User: The target is the nickel uptake substrate-specific transmembrane region from Rosistilla, possibly just one domain of it.

Target sequence: MPETGLVEGTVTMDGQPLPNVSIVFQPQDDPKARASMALSDEQGHYSLSYHADKQGALIGPHKVSVTTPSDAPDPSGQAKEPIPAKYNSKSELVVEVQAGSNDIPLELTSK

Starting nanobody, numbered sequentially along the chain: EVQLVESGGGLVQAGGSLRLSCVASGIGYGLIFAAWYRQPPGNERDWVATIYKDLTVYADSVKGRFTVSRDNAKNTLYLQMNSLEPEDTATYYCWDYFEKIWGQGTLVTVSS

Folding the sequences together gives this model.
Amino acid sequence: MPETGLVEGTVTMDGQPLPNVSIVFQPQDDPKARASMALSDEQGHYSLSYHADKQGALIGPHKVSVTTPSDAPDPSGQAKEPIPAKYNSKSELVVEVQAGSNDIPLELTSK
Amino acid sequence: EVQLVESGGGLVQAGGSLRLSCVASGIGYGLIFAAWYRQPPGNERDWVATIYKDLTVYADSVKGRFTVSRDNAKNTLYLQMNSLEPEDTATYYCWDYFEKIWGQGTLVTVSS
């Protein structure tokens, strides 16, 4: 198991907690590396898992994507993603994961 | 290779209950981040519920009637469906977020 940094934070949209969204941290240095993922809770809080048995994300820079659970991941499924593309399919969010603990807020805007 | 297999579907009267199972094979970890979806006949696949660790989130149409649970020792995700309505008729699929795979689906038919 590679070393990971623990990652948690709060995701907001226009300053308001954004509950029930899927968060993916994809390592930027190696696009084939395993991503870390979470679902935000009712207060918009998230805590990443790298694997079922390992928390956190790989050390280094990550591209972050935020989507809703109602978004169908299967190409045959059809759903429109309400979160702006700059936070998912055209993500502009890049964050650095350090060893130890990381508090990484995700402050999204609807525009 | 990870595979997901749903079971437990069938014909049930309105107001009845069913429990669906989704068994994951070919992995050494449980279904920690997974979901149930359903596809009504002739319609698009709709999200039903997601589980991540101890968090569960439900679509409004099933909230209070459906419950997701997980047995990590058996690598199995469950969907307990109570107070079933004809509108719940669909093929139900499980989805694993980490492996990005679907099961084959299990058909639930709710008759009046």
């Amino acid at each position: 198991m590679p070393e990971t940094g623990l990652v948690e934070g709060t995701v907001t949209m226009d300053g308001q907690p954004l509950p029930n969204v899927s968060i993916v941290f994809q390592p930027q240095d190696d696009p084939k590396a395993r991503a870390s993922m979470a679902l935000s809770d009712e207060q918009g809080h998230y805590s990443l898992s790298y694997h079922a048995d390992k928390q956190g994300a790989l050390i280094g820079p990550h591209k972050v994507s935020v989507t809703t659970p109602s978004d169908a991941p299967d190409p045959s499924g059809q759903a429109k993603e309400p979160i702006p593309a700059k936070y998912n399919s055209k993500s502009e969010l890049v964050v650095e994961v350090q060893a130890g603990s990381n508090d990484i807020p995700l402050e999204l805007t609807s525009k | 290779e990870v595979q997901l297999v749903e079971s437990g579907g069938g014909l049930v009267q309105a107001g009845g209950s069913l429990r669906l199972s989704c068994v994951a094979s070919g992995i050494g970890y449980g279904l920690i981040f997974a979901a149930w979806y359903r596809q009504p006949p002739g319609n698009e696949r709709d999200w039903v519920a997601t589980i991540y660790k101890d968090l569960t989130v439900y679509a409004d149409s099933v909230k209070g009637r459906f419950t997701v649970s997980r047995d990590n020792a058996k690598n199995t995700l469950y969907l307990q469906m109570n107070s079933l309505e004809p509108e719940d008729t669909a093929t139900y699929y499980c989805w694993d977020y980490f492996e990005k795979i679907w099961g084959q689906g299990t058909l639930v038919t709710v008759s009046s």

Every structure and every effect on binding here is a computational prediction, not a measurement.

The first candidate is L55A, in the binder's CDR2, where the leucine rests against target D41. How does predicted affinity change?

Advisor: It falls sharply, and no reliable pose emerges. Alanine probably lacks the reach to cover the target surface that leucine does. The starting sequence remains the working design.

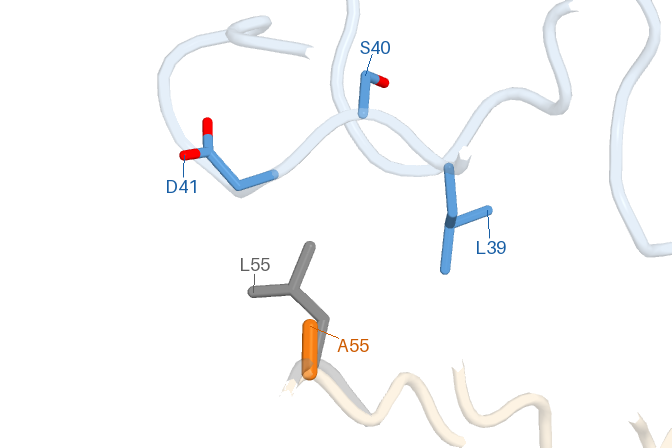
L55A on the earlier pose near target L39, S40 and D41, with the old side chain gray, the new one orange and target residues blue. Only one of the repeated predictions is pictured each time, with dashes for its possible hydrogen bonds; the discussion ignores those that don't recur across predictions.

User: Binder E99, in CDR3, forms a salt bridge with target R34. Is E99K an upgrade?

Advisor: No, it's a large predicted downgrade, with no convincing placement on the target. The swap puts a positive charge beside arginine, likely turning attraction into repulsion.

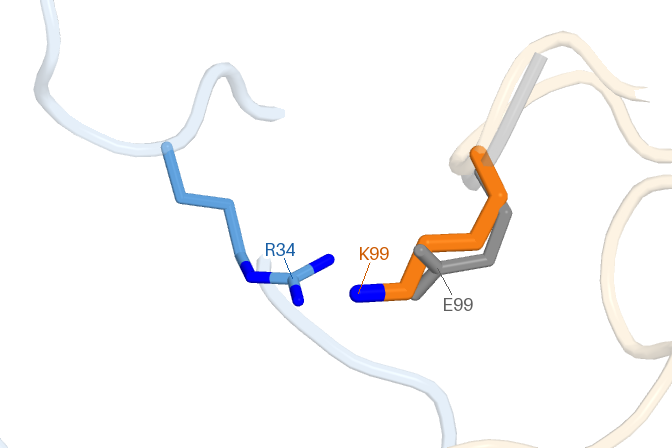
E99K on the earlier pose, beside target R34.

User: In CDR1, binder Y29 lies against target H51 and A52. Does Y29R improve or worsen binding?

Advisor: It worsens predicted binding greatly, leaving the pose uncertain. Arginine may be a poor substitute for a flat ring here, and its charge may be unwelcome near target R34.

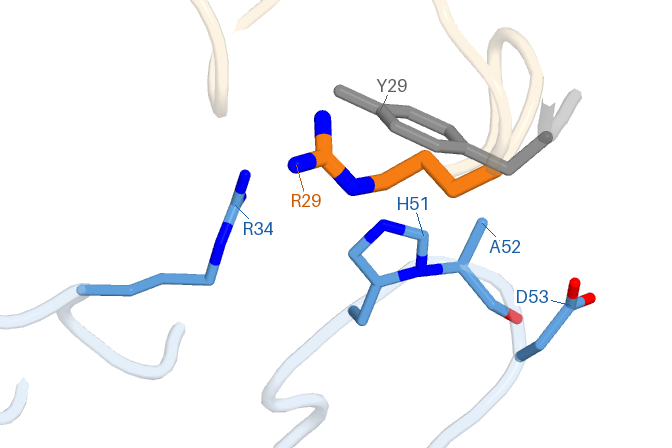
Y29R on the earlier pose, with target R34, H51, A52 and D53.

User: Binder F33, in CDR1, contacts target M37 and A38, while binder L55 meets target D41. What does F33A+L55E do to affinity?

Advisor: Predicted affinity drops steeply, and there is no dependable pose. One swap removes an aromatic ring from a nonpolar patch, and the other brings an acid toward an aspartate. Either could be responsible.

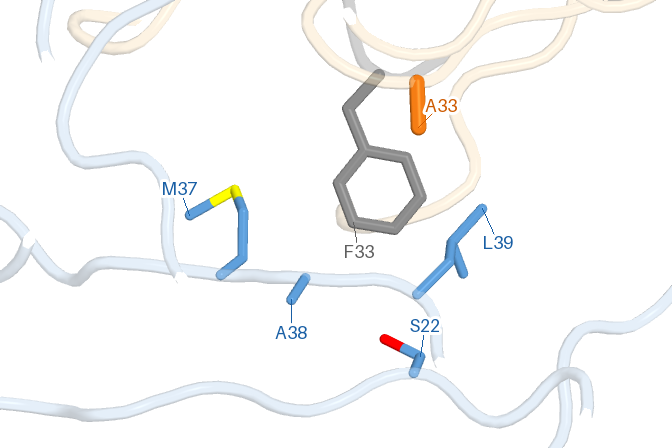
F33A with target S22, M37, A38 and L39.

User: Binder F98, in CDR3, sits against target M37, S49 and Y50. Does F98T beat the working design?

Advisor: No, it's predicted to be far weaker, and its placement is unresolved. Threonine is probably too small and polar to span the surface the phenyl ring covers.

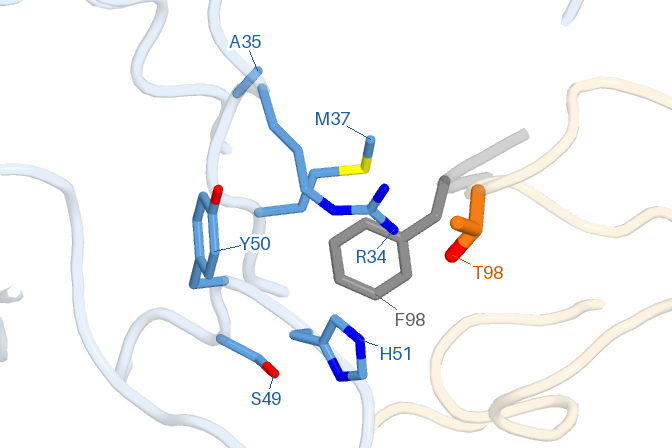
F98T among target R34, M37, S49 and Y50.

User: Binder I32, in CDR1, touches target A52. Does I32L help or hurt?

Advisor: It helps predicted binding, so I32L enters the working design. Leucine still rests on target A52, while binder Y29 loses its contact with target H51. The contacts don't explain the gain, though moving the side chain's branch away from the backbone may let the loop settle better.

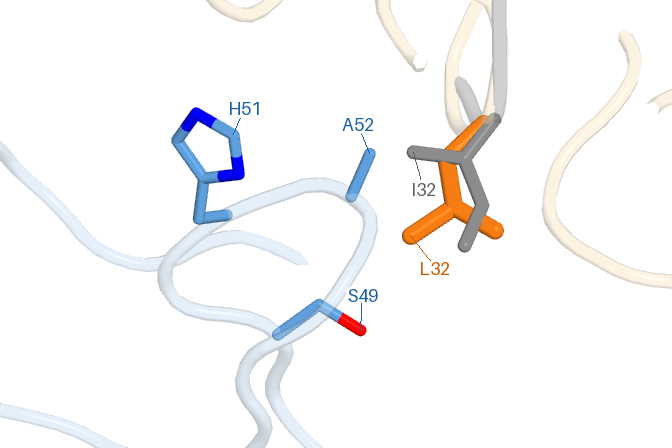
I32L near target S49, H51 and A52.

User: Next is I27Y+K53H. Binder I27, in CDR1, has no lasting target contact, and binder K53, in CDR2, now only grazes target S47 and S49. Where does predicted affinity go?

Advisor: Far down, with no trustworthy pose. Such light contacts offer little explanation. Either new ring might disturb its loop, but the two effects can't be separated.

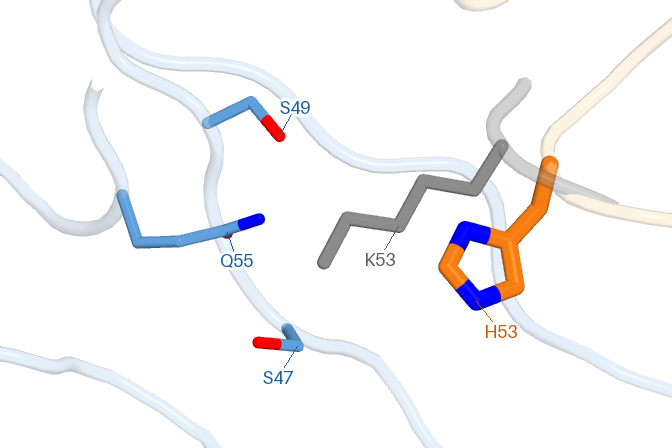
K53H near target S47, S49 and Q55.

User: In the working design, binder L55 lies against both L39 and D41 of the target. Is L55R a step up?

Advisor: No, it's a predicted step down. Arginine hydrogen-bonds to target N20 and the backbone of target S40, and still touches target D41, but it gives up target L39. Together with L55A, this suggests that leucine's nonpolar fit is worth more than the added hydrogen bonds.

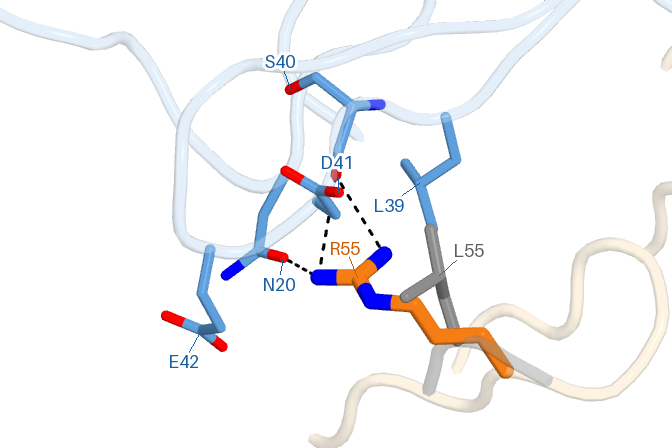
L55R with target N20, L39, S40 and D41.

User: In CDR2, binder T50 brushes target L39 and P69, and binder K53 brushes target S47 and S49. Is binding better or worse with T50L+K53P?

Advisor: Much worse, by prediction, and the complex has no clear arrangement. Proline could distort the CDR2 turn, or leucine could crowd the interface. Neither swap can be singled out.

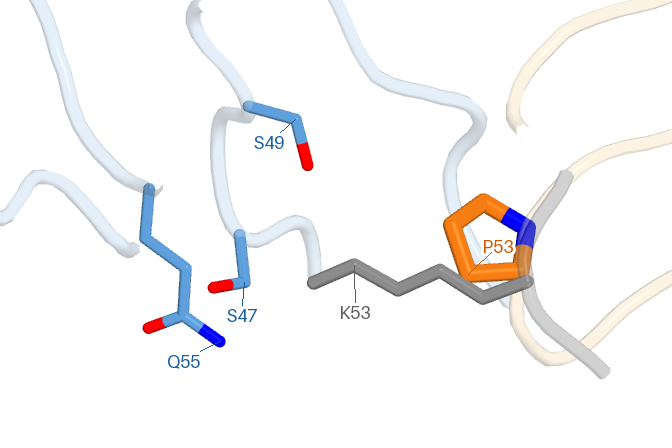
K53P on the earlier pose, near target S47, S49 and Q55.

User: Binder G30, in CDR1, just reaches target A52, and binder V57, in CDR2, leans on target N20. Describe the effect of G30S+V57A on affinity.

Advisor: Predicted affinity rises, and both swaps join I32L in the working design. Serine still skims target A52 and alanine still meets target N20, so the contacts reveal no cause. Serine might steady CDR1, or alanine might fit more comfortably, but neither can take the credit alone.

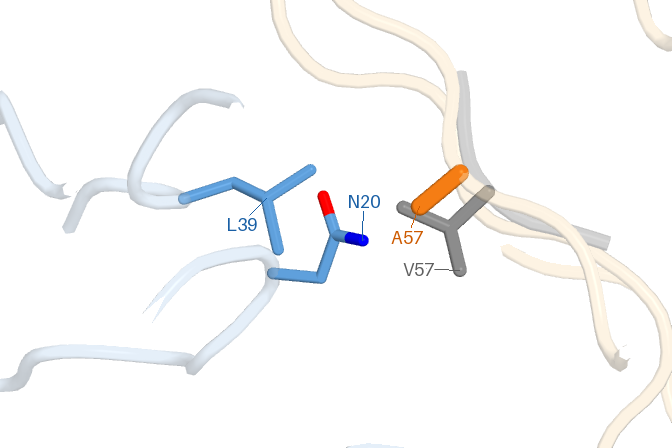
V57A beside target N20 and L39.

User: Binder F33 now covers target M37, A38 and L39, and binder L55 contacts target L39 and D41. Is F33L+L55W an upgrade?

Advisor: No, it's a major predicted downgrade, without a credible pose. Both positions stay hydrophobic, which suggests shape matters too. Leucine may underfill one site, or tryptophan may overfill the other.

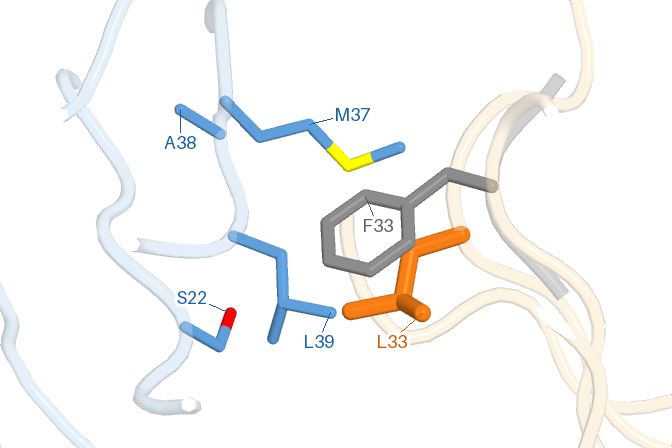
F33L with target S22, M37, A38 and L39.

User: With binder L55 on target L39 and D41, and binder A57 on target N20, does L55Q+A57K strengthen or weaken binding?

Advisor: It weakens predicted binding considerably. The pose shifts, and neither new side chain keeps a stable contact. Binder F33 slides from target M37 and A38 to target P69, which binder W47 loses. Binder Y52 and K53 gain hydrogen bonds to the backbone of target L39 and S47, respectively, but these apparently can't make up for the lost packing.

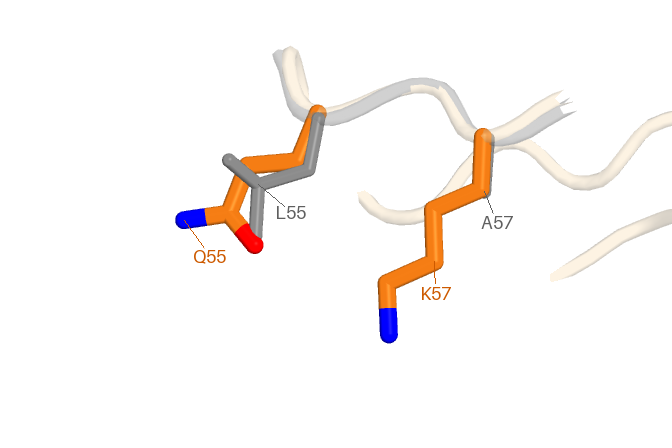
L55Q+A57K with the old binder laid onto the new pose and no target residue near enough to draw.

User: Binder T50 lightly touches target L39 and P69, and binder L55 rests on target L39 and D41. What happens to predicted affinity with T50N+L55F?

Advisor: It falls a long way, and no pose is well supported. Phenylalanine may be too bulky for leucine's place, or asparagine may suit its nonpolar neighbors poorly.

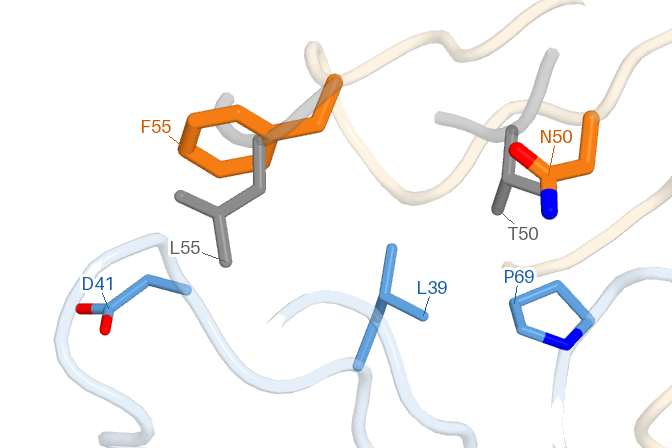
T50N+L55F near target L39, D41 and P69.

User: Binder Y52, in CDR2, hydrogen-bonds to the backbone of target M37, S47 and S49 and to the S49 side chain, and lies against target A38, L39 and S49. Binder F98 contacts target R34, M37, S49 and Y50. Does Y52Q+F98Y improve on the working design?

Advisor: No, it's predicted to be far behind. Glutamine keeps only the contact with target A38 and a hydrogen bond to target S49, losing all the backbone bonds. The new tyrosine retains target R34 and M37 but leaves target S49 and Y50. Both positions lose contacts, so both may contribute.

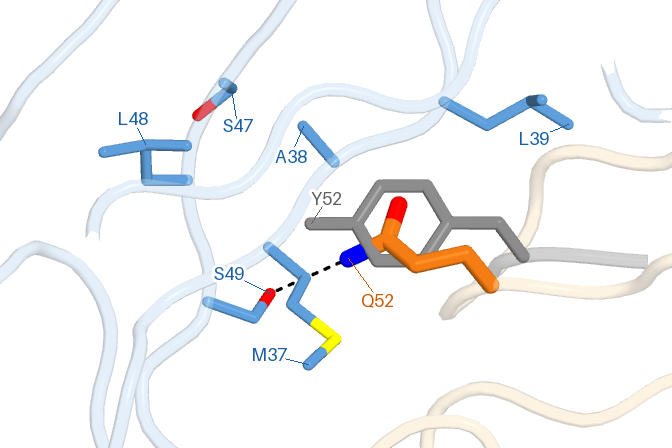
Y52Q among target M37, A38, L39, S47 and S49.

User: Does F98D, replacing the binder ring that meets target R34, M37, S49 and Y50, improve or worsen binding?

Advisor: It worsens it severely in the prediction, with no reliable docking. Aspartate could in principle pair with target R34, but like threonine it lacks the broad nonpolar face this site seems to need.

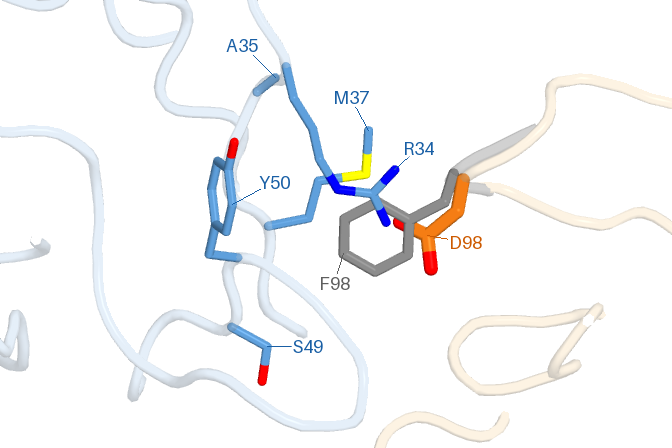
F98D on the earlier pose, with target R34, M37, S49 and Y50.

User: Y52M changes only the binder tyrosine that bonds to target M37, S47 and S49 and lies against target A38 and L39. How does affinity respond?

Advisor: Predicted affinity is much lower. Methionine touches target S22, A38 and L39, but the hydrogen bonds are gone. Binder F33 trades target L39 for S49, and binder A57 loses target N20. Nonpolar contact alone seems insufficient here: tyrosine offers both a rigid ring and a hydroxyl.

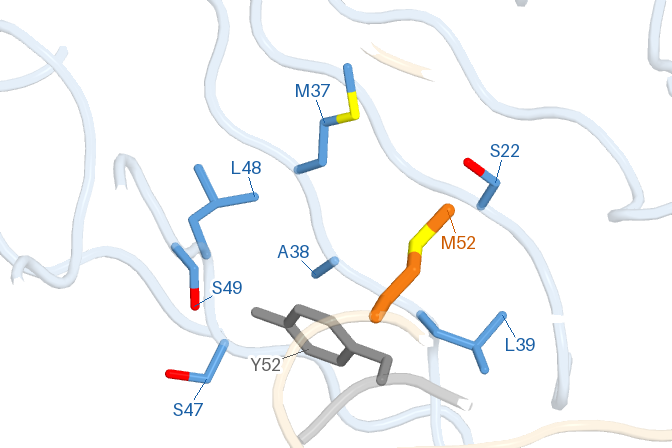
Y52M with target S22, M37, A38, L39, S47 and S49.

User: Binder Y97, in CDR3, makes only glancing contact with target S22 and M37. Is Y97D an upgrade?

Advisor: No, it's a big predicted downgrade. The binder adopts a different pose, where aspartate forms a salt bridge with target R34 and hydrogen-bonds to target H51 and the backbone of target A52. Those bonds come at the expense of the earlier arrangement, which the tyrosine may have supported by shaping CDR3.

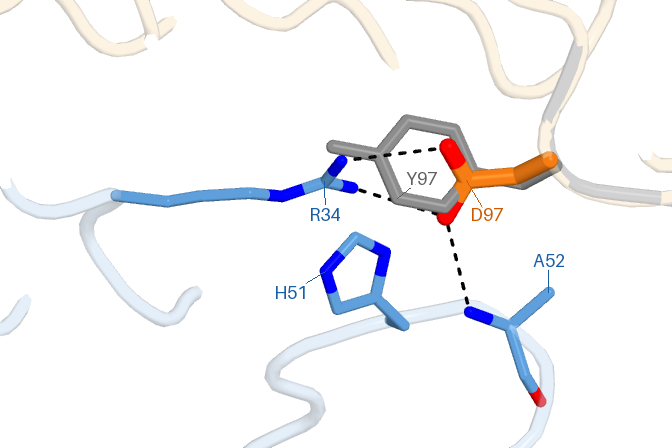
Y97D with target R34, H51 and A52, the old binder laid onto the new pose.

User: Binder K53 skims target S47, S49 and Q55, and binder A57 touches target N20. Does K53G+A57V help or hurt binding?

Advisor: It hurts predicted binding badly. The binder docks differently, with glycine making no consistent contact and valine against target K80 and P82. Valine was tolerated here in earlier designs, so suspicion leans toward glycine loosening CDR2, though that swap isn't tested alone.

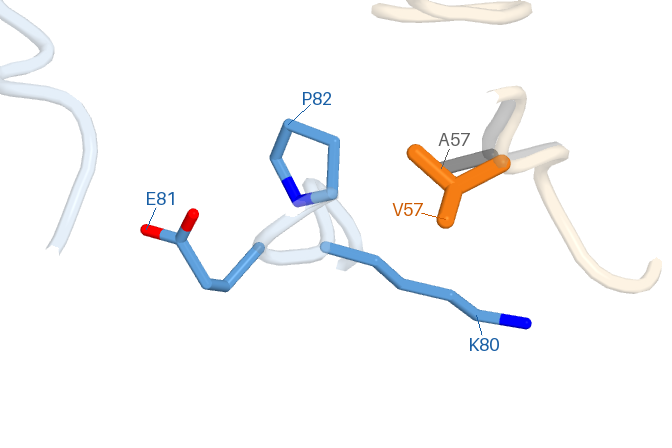
A57V near target K80, E81 and P82, the old binder laid onto the new pose.

User: Which design is best overall, and what does this target want from a binder?

Advisor: The best carries G30S+I32L+V57A. It is predicted to bind far better than the start, with a confidently modelled interface.

Final sequence: EVQLVESGGGLVQAGGSLRLSCVASGIGYSLLFAAWYRQPPGNERDWVATIYKDLTAYADSVKGRFTVSRDNAKNTLYLQMNSLEPEDTATYYCWDYFEKIWGQGTLVTVSS

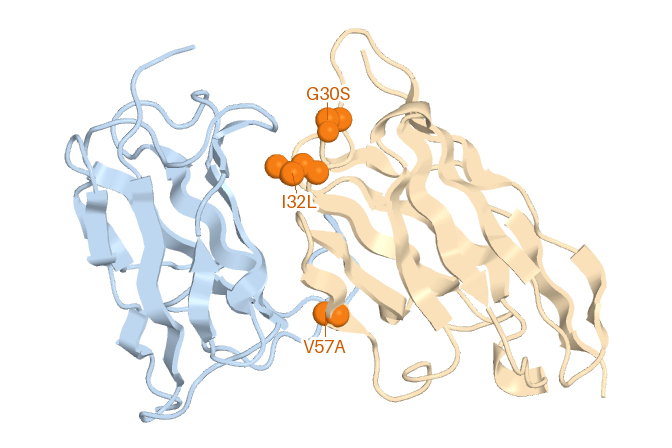
The whole final complex, with the target pale blue, the binder pale orange and side chains that differ from the start as orange spheres.

The predictions favor an aromatic core over the target strands bearing M37 to L39 and S49 to Y50. Binder position 52 does best with tyrosine, which combines packing with hydrogen bonds to the target backbone. Position 98 favors phenylalanine over small polar residues, and binder F33 covers target M37 to L39, though it is only ever swapped alongside another residue.

Around that core, the predictions favor leucine at binder position 55 against target L39 and D41, leucine at 32 against target A52, and alanine at 57 by target N20, paired with serine at 30. Framework residues Y37, R45, W47, W95 and W102, counting the base of CDR3, meet the target loop from P69 to P73, although no swap tests them.

The changes predicted to cost binding include positive charges at binder positions 29, 55 and 99, shrinking L55 and replacing Y97 with an acid. Every candidate that alters binder K53 also fares poorly, always with a second swap. Above all, the predictions argue against trading well-fitted packing for new polar contacts.